Q: How can a nanobody grip a site where greasy helical side chains lie beside exposed backbone and charged residues? The target is alkylmercury lyase from Mycobacteriaceae.

Target sequence: MRVEILSSSDCPNAAAAHELLVDCLAVLGIDTAIVERVGPFPSPSVLIDGTDVMCPDQPPTGDFCRLDLPTRELIFAALRRAVAAES

Starting nanobody: QVKLEESGGGSVQAGGSLRLSCAASGHTPKAAYMGWFRQVPGKEREGVARIHTFFGIPWYADSVRDRFTISQDNAKNTVYLQMNSLKLEDTAIYYCTLRYVDYTSGRRVIEVWGQGTQVTVSS

This is the structural model for those sequences.
């Protein structure tokens, strides 16, 4: 599976999203490295197999700060689908 | 300190079946990848099957996908490998493995291996 976090340097929620993602991976025993990408993205964006966990129908386009964070439940559901896709 | 106790290996004729068991004891994690690698002497170890113990999702190597079934009993911290339609090339030492993340040690990846169980398939 591919796990990514997209961020820009000025957005206040990027660190919190990163910490939540690290915790979810660790609790689930998933040792996949997080690919961190900094650039003109909606920040933060958590991607599992290229899909934004909060907006699965849309690519992460635009350059703005998000005020919301993914929930643990959304990250777990996305990781469950990624584990199933590897089978 | 997780320990793995393996059982169920042995000798069988081609086309036969065996069932491997692996029980985890000690401070077992809530979520792990648990399953088997196998090794033919002189070759590298290869993954056979594993299950994500929290999600209950199996994975199989292509060479065994339709012949082997991994399952779990979470109440006993035990996984089973049902090996059907065994072939000569399935002859190997089978190692139970458990892989998880240890939170108390800075989120360190821990990999535990069993002692190995010989499986021998003859014609």
């Amino acid at each position: 599976m591919r796990v990514e976090i997209l961020s820009s340097s000025d957005c206040p929620n990027a660190a919190a999203a990163h910490e939540l993602l690290v915790d979810c991976l660790a609790v689930l025993g998933i040792d996949t490295a997080i690919v961190e990408r900094v650039g003109p993205f909606p920040s933060p964006s958590v991607l599992i197999d290229g899909t934004d966990v909060m907006c699965p129908d849309q690519p992460p386009t635009g350059d703005f700060c998000r005020l919301d964070l993914p929930t643990r439940e959304l990250i777990f559901a996305a990781l469950r689908r990624a584990v199933a896709a590897e089978s | 300190q997780v320990k793995l106790e393996e059982s169920g290996g042995g000798s069988v004729q081609a086309g036969g079946s065996l069932r491997l068991s692996c029980a985890a004891s000690g401070h077992t994690p809530k979520a792990a990848y648990m399953g088997w690698f196998r090794q033919v002497p002189g070759k590298e170890r290869e993954g056979v099957a594993r299950i994500h113990t929290f999600f209950g999702i199996p994975w199989y190597a292509d060479s065994v996908r339709d012949r082997f079934t991994i399952s779990q009993d979470n109440a006993k911290n035990t996984v089973y490998l049902q090996m059907n339609s065994l072939k000569l090339e399935d002859t190997a030492i089978y190692y139970c493995t458990l892989r998880y993340v240890d939170y108390t040690s800075g989120r360190r990846v821990i990999e535990v291996w069993g002692q190995g169980t010989q499986v021998t398939v003859s014609s």

A: It has to cover the nonpolar surface without leaving polar groups stranded. Initially, CDR2 lies against target Leu28 and the helix carrying Phe76 to Ala84, while CDR3 meets target Ala26 to Asp31. Numbering is sequential along each chain. All structures and binding effects here are model predictions, not experimental findings.

Q: What does changing the nanobody's Arg99 to Lys, in CDR3, do?

A: It is predicted to improve binding, and this design becomes the reference. Both residues form a salt bridge with target Asp31. The shorter lysine may fit the gap better, but the contacts do not explain the gain.

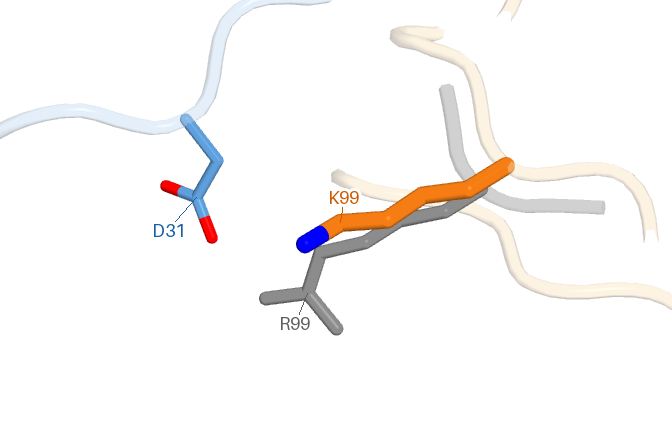
Arg99 to Lys beside Asp31, with the old side chain gray, the new one orange and target residues blue. Here and below, any dashes link polar atoms that lie close in one sampled model; the discussion ignores those that don't recur across predictions.

Q: And Phe55 to Tyr, in CDR2?

A: That comes out far behind in the prediction. Phenylalanine nestles against target Leu28, Leu79, Arg80 and Val83. Tyrosine hydrogen-bonds to the target's Phe76 backbone but loses Leu79 and Val83, and the pose shifts, costing nanobody Phe54, Val101 and Tyr103 contacts too. The hydroxyl seems ill suited to this greasy spot.

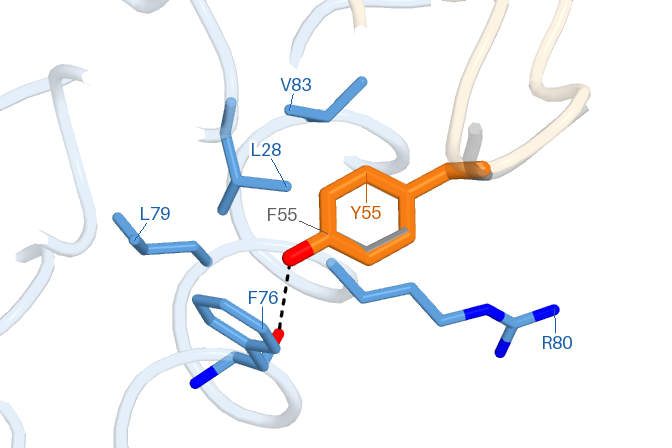
Phe55 to Tyr with target Leu28, Phe76, Leu79, Arg80 and Val83.

Q: What about Arg107 to Asn with Glu111 to Arg, both in CDR3?

A: The pair is predicted to stabilize the complex and joins the reference. Arg107 rests against target Val22 and Ala26, which asparagine only grazes, and neither residue at 111 holds a steady contact. The gain has no evident structural cause and cannot be assigned to either substitution.

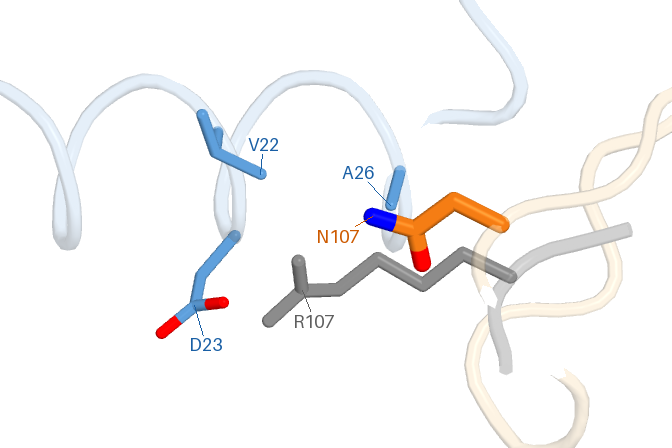
Arg107 to Asn with target Val22, Asp23 and Ala26.

Q: Suppose we change Asn107 to Tyr?

A: Predicted binding is essentially unchanged, so asparagine stays. The ring covers target Val22 and Ala26 more fully and its hydroxyl can account for a new hydrogen bond to Asp23, yet these extra contacts bring no clear benefit.

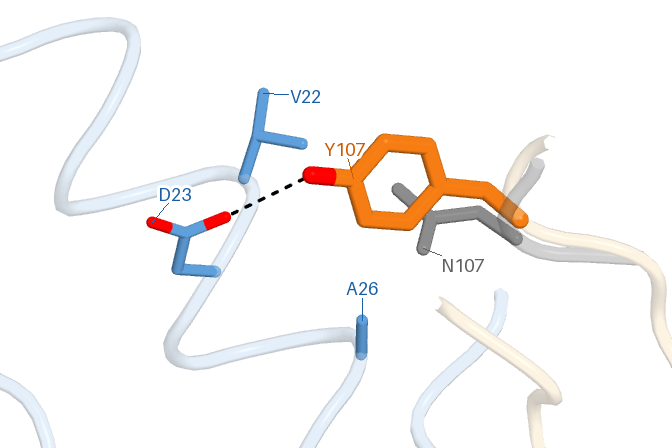
Asn107 to Tyr with target Val22, Asp23 and Ala26.

Q: How does Phe54 to Tyr in CDR2 fare alongside Tyr103 to Phe in CDR3?

A: The design comes out level in the prediction, and the reference stands. Tyr54 keeps phenylalanine's contacts with target Leu28 and Phe76. Phe103 sits more snugly on target Ala26 and Val27, which tyrosine only brushes in the reference. Both may be tolerated, or their effects may cancel.

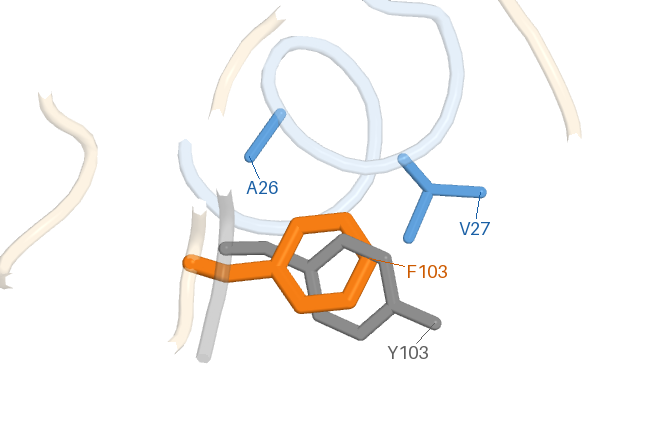
Tyr103 to Phe with target Ala26 and Val27.

Q: What happens with His52 to Ile, in CDR2, plus Lys99 to Arg?

A: They are predicted to impair binding severely, with no reliable placement of the nanobody. In the reference, His52 hydrogen-bonds to the target's Leu28 backbone and Lys99 pairs with Asp31. Arginine made that salt bridge in the starting design, so suspicion falls on isoleucine, whose side chain cannot hydrogen-bond.

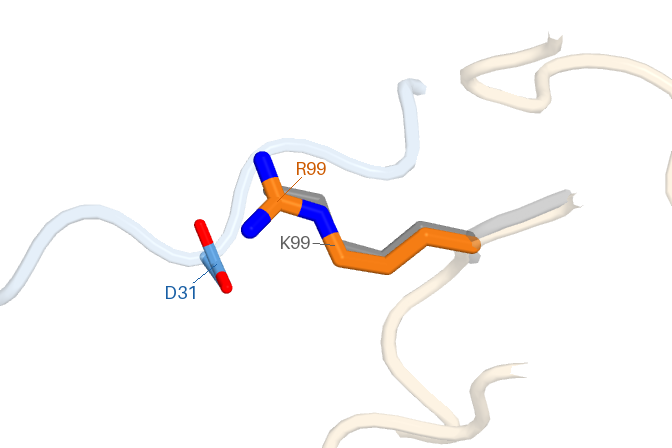
Lys99 to Arg near target Asp31, with the variant overlaid on the reference pose.

Q: And Tyr33 to Trp in CDR1, with Val101 to Ala in CDR3?

A: This design falls far behind in the prediction. Tryptophan trades tyrosine's scattered light contacts for a firmer one with target Val83, and nanobody Phe55 gains a backbone hydrogen bond involving target Arg80. But valine lies against target Ala26, Gly29 and Asp31, whereas alanine hardly reaches Gly29. That lost coverage may matter, though neither substitution is isolated.

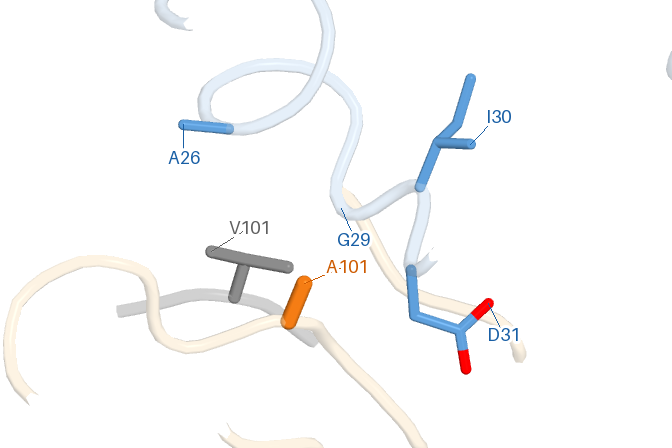
Val101 to Ala with target Ala26, Gly29, Ile30 and Asp31.

Q: What of Phe54 to Gln with Asn107 to Leu?

A: Together they are predicted to destabilize the complex greatly, leaving its arrangement uncertain. Phe54 covers target Leu28 and Phe76, while Asn107 only skims Val22 and Ala26. Putting a polar amide against that nonpolar patch is the likelier problem.

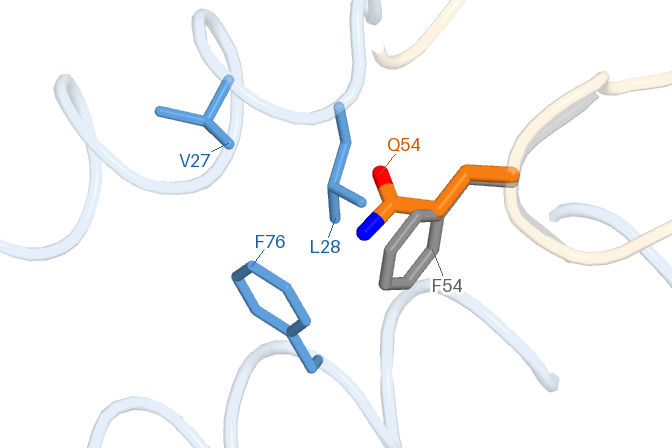
Phe54 to Gln, overlaid on the reference pose, with target Val27, Leu28 and Phe76.

Q: How about Phe55 to Arg and Ile57 to Thr, both in CDR2?

A: Predicted binding is badly impaired, and no trustworthy pose emerges. The original residues together cover target Leu28, Leu79, Arg80, Val83 and Ala84. A positive charge near Arg80 and a smaller, polar neighbor would both plausibly suit this surface poorly.

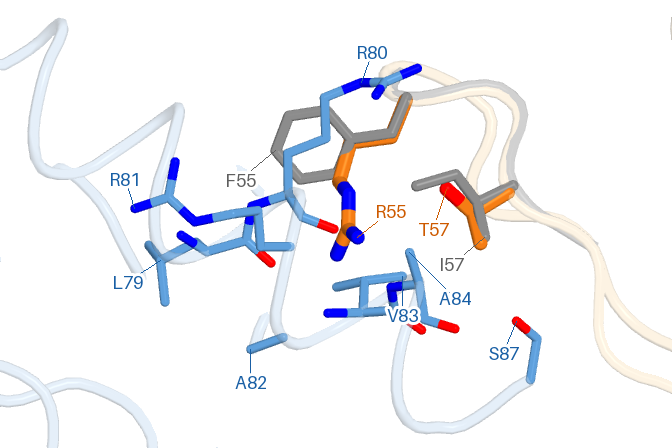
Phe55 to Arg and Ile57 to Thr, overlaid on the reference pose, with target Leu79 through Ala84 and Ser87.

Q: What follows from Tyr103 to Ile with Val109 to Thr, in CDR3?

A: The design comes out ahead in the prediction and becomes the reference. Isoleucine settles against target Ala26 and Val27, where tyrosine makes only glancing contact. Threonine, shaped much like valine, keeps its contact with target Asp31 and adds a hydrogen bond to it. Either or both could be responsible.

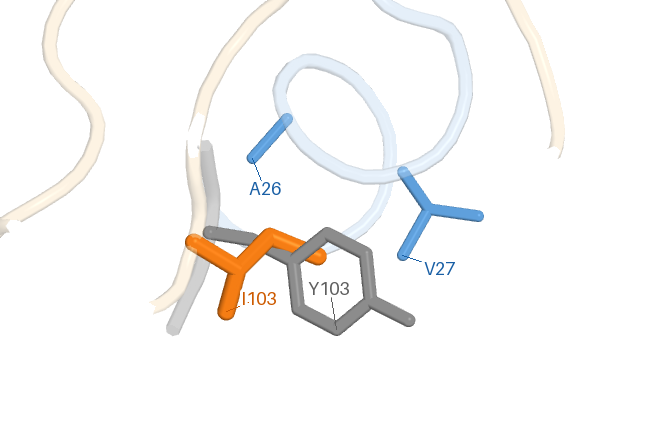
Tyr103 to Ile with target Ala26 and Val27.

Q: And Thr109 to Ser?

A: Predicted stability is about the same, and threonine is retained. Serine still touches and hydrogen-bonds to target Asp31, while nanobody Asn107 gains contact with target Ala26. Threonine's methyl group appears dispensable.

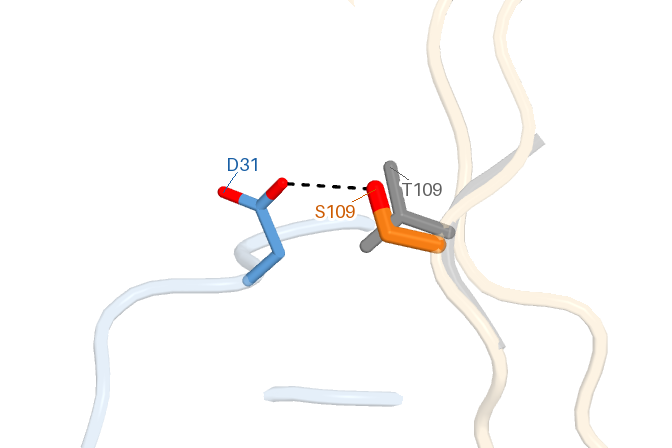
Thr109 to Ser beside target Asp31.

Q: What does Ile57 to Gln do with Asn107 to Leu?

A: The combination is predicted to destabilize the complex. Glutamine keeps target Val83 and Ala84 but loses isoleucine's contact with Arg80, although nanobody Tyr33 moves onto target Val83. Leu107, like asparagine, only grazes target Val22 and Ala26, so poorer nonpolar coverage at 57 is the more plausible cause.

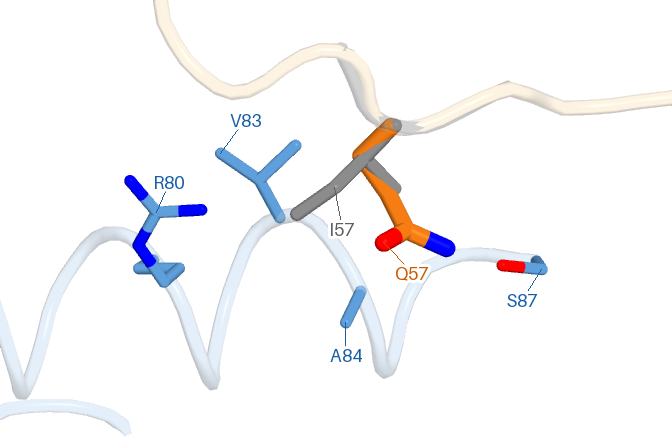
Ile57 to Gln with target Arg80, Val83, Ala84 and Ser87.

Q: What about Phe55 to Leu with Tyr100 to Pro, in CDR3?

A: The prediction puts this far behind, without a dependable pose. Leucine may underfill the ring's space among target Leu28, Leu79, Arg80 and Val83. Tyr100 only brushes target Gly29, but proline restricts the backbone and could reshape the loop. This design cannot separate the effects.

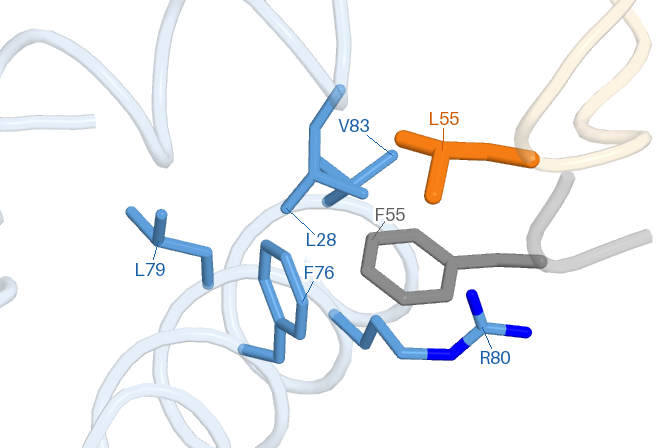
Phe55 to Leu with target Leu28, Phe76, Leu79, Arg80 and Val83.

Q: And Arg50 to Asp with Pro58 to Glu, in CDR2?

A: These are predicted to impair binding greatly. The original residues lightly touch target Glu86 and Ser87, respectively. The variant adopts a different pose, with a salt bridge from Asp50 to target Arg2 and a backbone hydrogen bond between Glu58 and target Arg37. Added negative charge near Glu86 may disfavor the original arrangement.

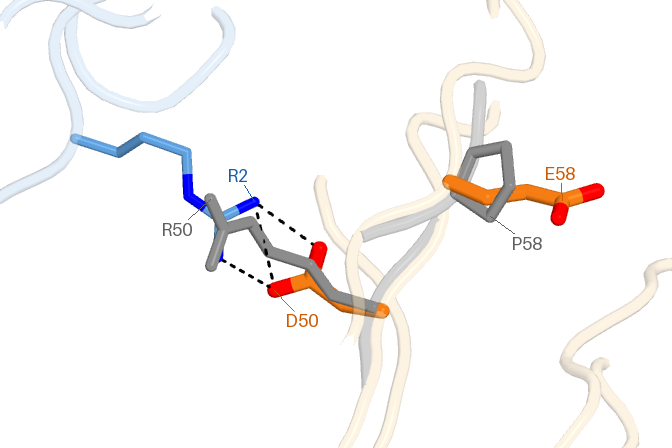
Arg50 to Asp and Pro58 to Glu with target Arg2, the old binder overlaid on the new pose.

Q: How does Tyr100 to Pro fare with Thr109 to Ser?

A: It is predicted to destabilize the complex severely, with the nanobody's placement unresolved. Serine alone preserves the hydrogen bond to target Asp31 and changes little, which implicates proline. Since Tyr100 scarcely meets target Gly29, distortion of CDR3 is a likelier explanation than lost contact.

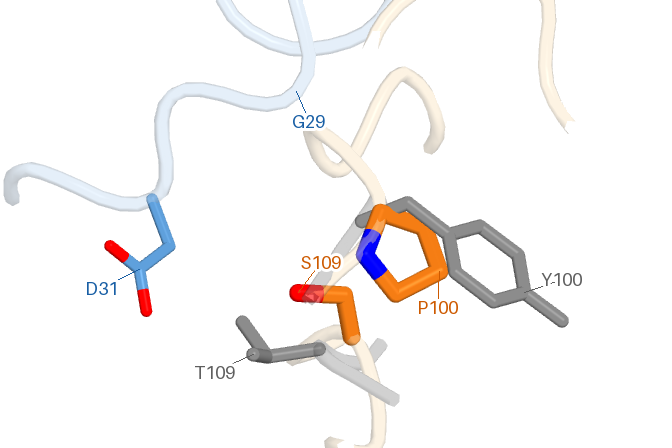
Tyr100 to Pro and Thr109 to Ser, overlaid on the reference pose, with target Gly29 and Asp31.

Q: What if we change Ala31 to His, in the nanobody's CDR1?

A: That alone comes out far behind in the prediction, yielding no credible pose. Alanine's methyl group sits against target Leu28, and there is probably no room for a larger, polar ring.

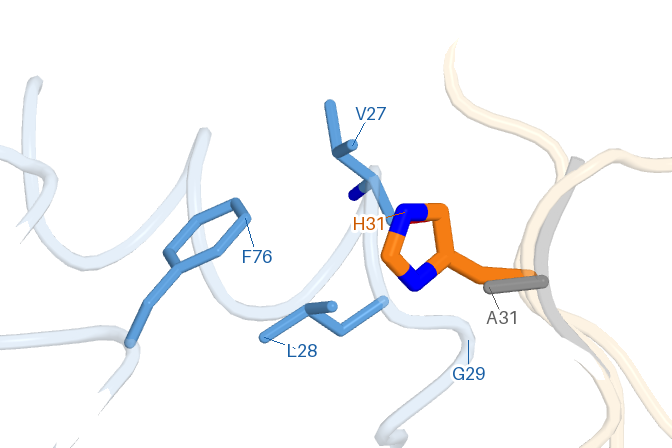
Ala31 to His, overlaid on the reference pose, with target Val27, Leu28, Gly29 and Phe76.

Q: And Phe55 to Tyr with Asn107 to Arg?

A: A large impairment of binding is predicted, and the pose is again uncertain. Arg107 sits against target Val22 and Ala26 in the starting design, whereas Tyr55 alone already disrupts the fit around target Leu79 and Val83. The hydroxyl is therefore the main suspect.

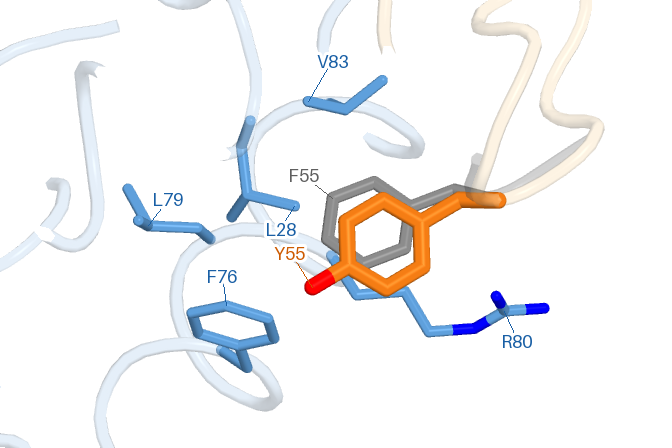
Phe55 to Tyr, overlaid on the reference pose, with target Leu28, Phe76, Leu79, Arg80 and Val83.

Q: What about Tyr33 to Phe with Phe54 to Ile?

A: This comes out behind in the prediction. Phe33 replaces tyrosine's light contacts with a closer fit to target Val83, but Ile54 loses Leu28 and Phe76 and finds no steady partner. Being nonpolar may not suffice at 54 without a ring's reach.

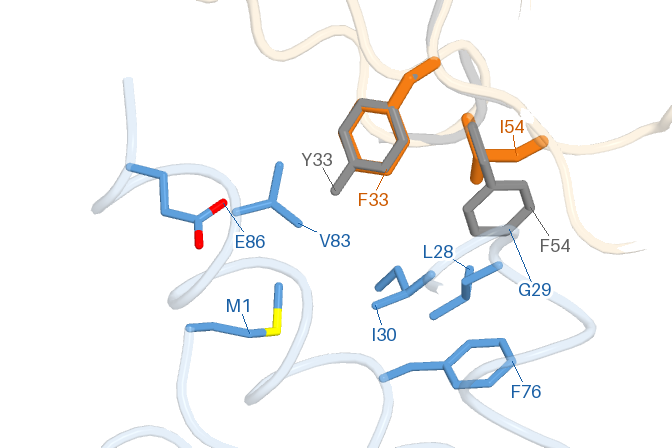
Tyr33 to Phe and Phe54 to Ile with target Met1, Leu28, Gly29, Ile30, Phe76, Val83 and Glu86.

Q: Which design is best overall?

A: The one carrying Arg99 to Lys, Tyr103 to Ile, Arg107 to Asn, Val109 to Thr and Glu111 to Arg. It comes out far ahead of the start in the prediction, with a confidently modelled interface.

Final nanobody: QVKLEESGGGSVQAGGSLRLSCAASGHTPKAAYMGWFRQVPGKEREGVARIHTFFGIPWYADSVRDRFTISQDNAKNTVYLQMNSLKLEDTAIYYCTLKYVDITSGNRTIRVWGQGTQVTVSS

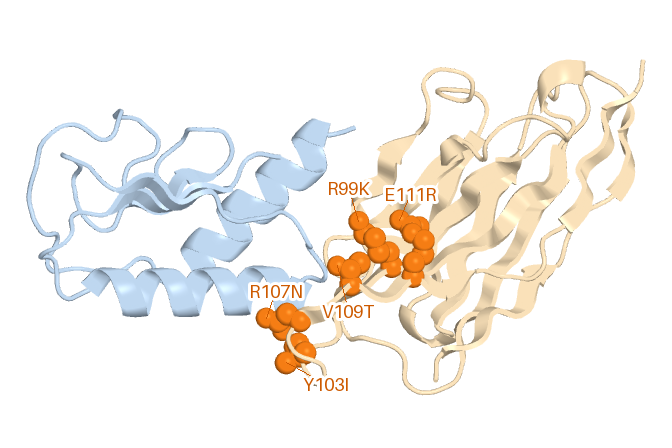
The final complex, with the target pale blue, the nanobody pale orange and side chains that differ from the start as orange spheres.

Q: So what does this target want from a binder?

A: The predictions favor a nonpolar CDR2 face over target Leu28 and the helix from Phe76 to Ala84: an aromatic ring at 54, phenylalanine at 55 and isoleucine at 57. Beside it, they favor a small Ala31 and a His52 that hydrogen-bonds to the target backbone. In CDR3, they favor Val101 and Ile103 over target Ala26 to Gly29, with Lys99 and a small hydroxyl-bearing residue at 109 meeting target Asp31.

They disfavor a hydroxyl at 55, bulk at 31 and proline at 100. Designs with polar replacements at 57, a nonaromatic residue at 54, or acids at 50 and 58 also fall behind, though that evidence comes from paired substitutions. Extra contacts at 107 offer no predicted advantage by themselves.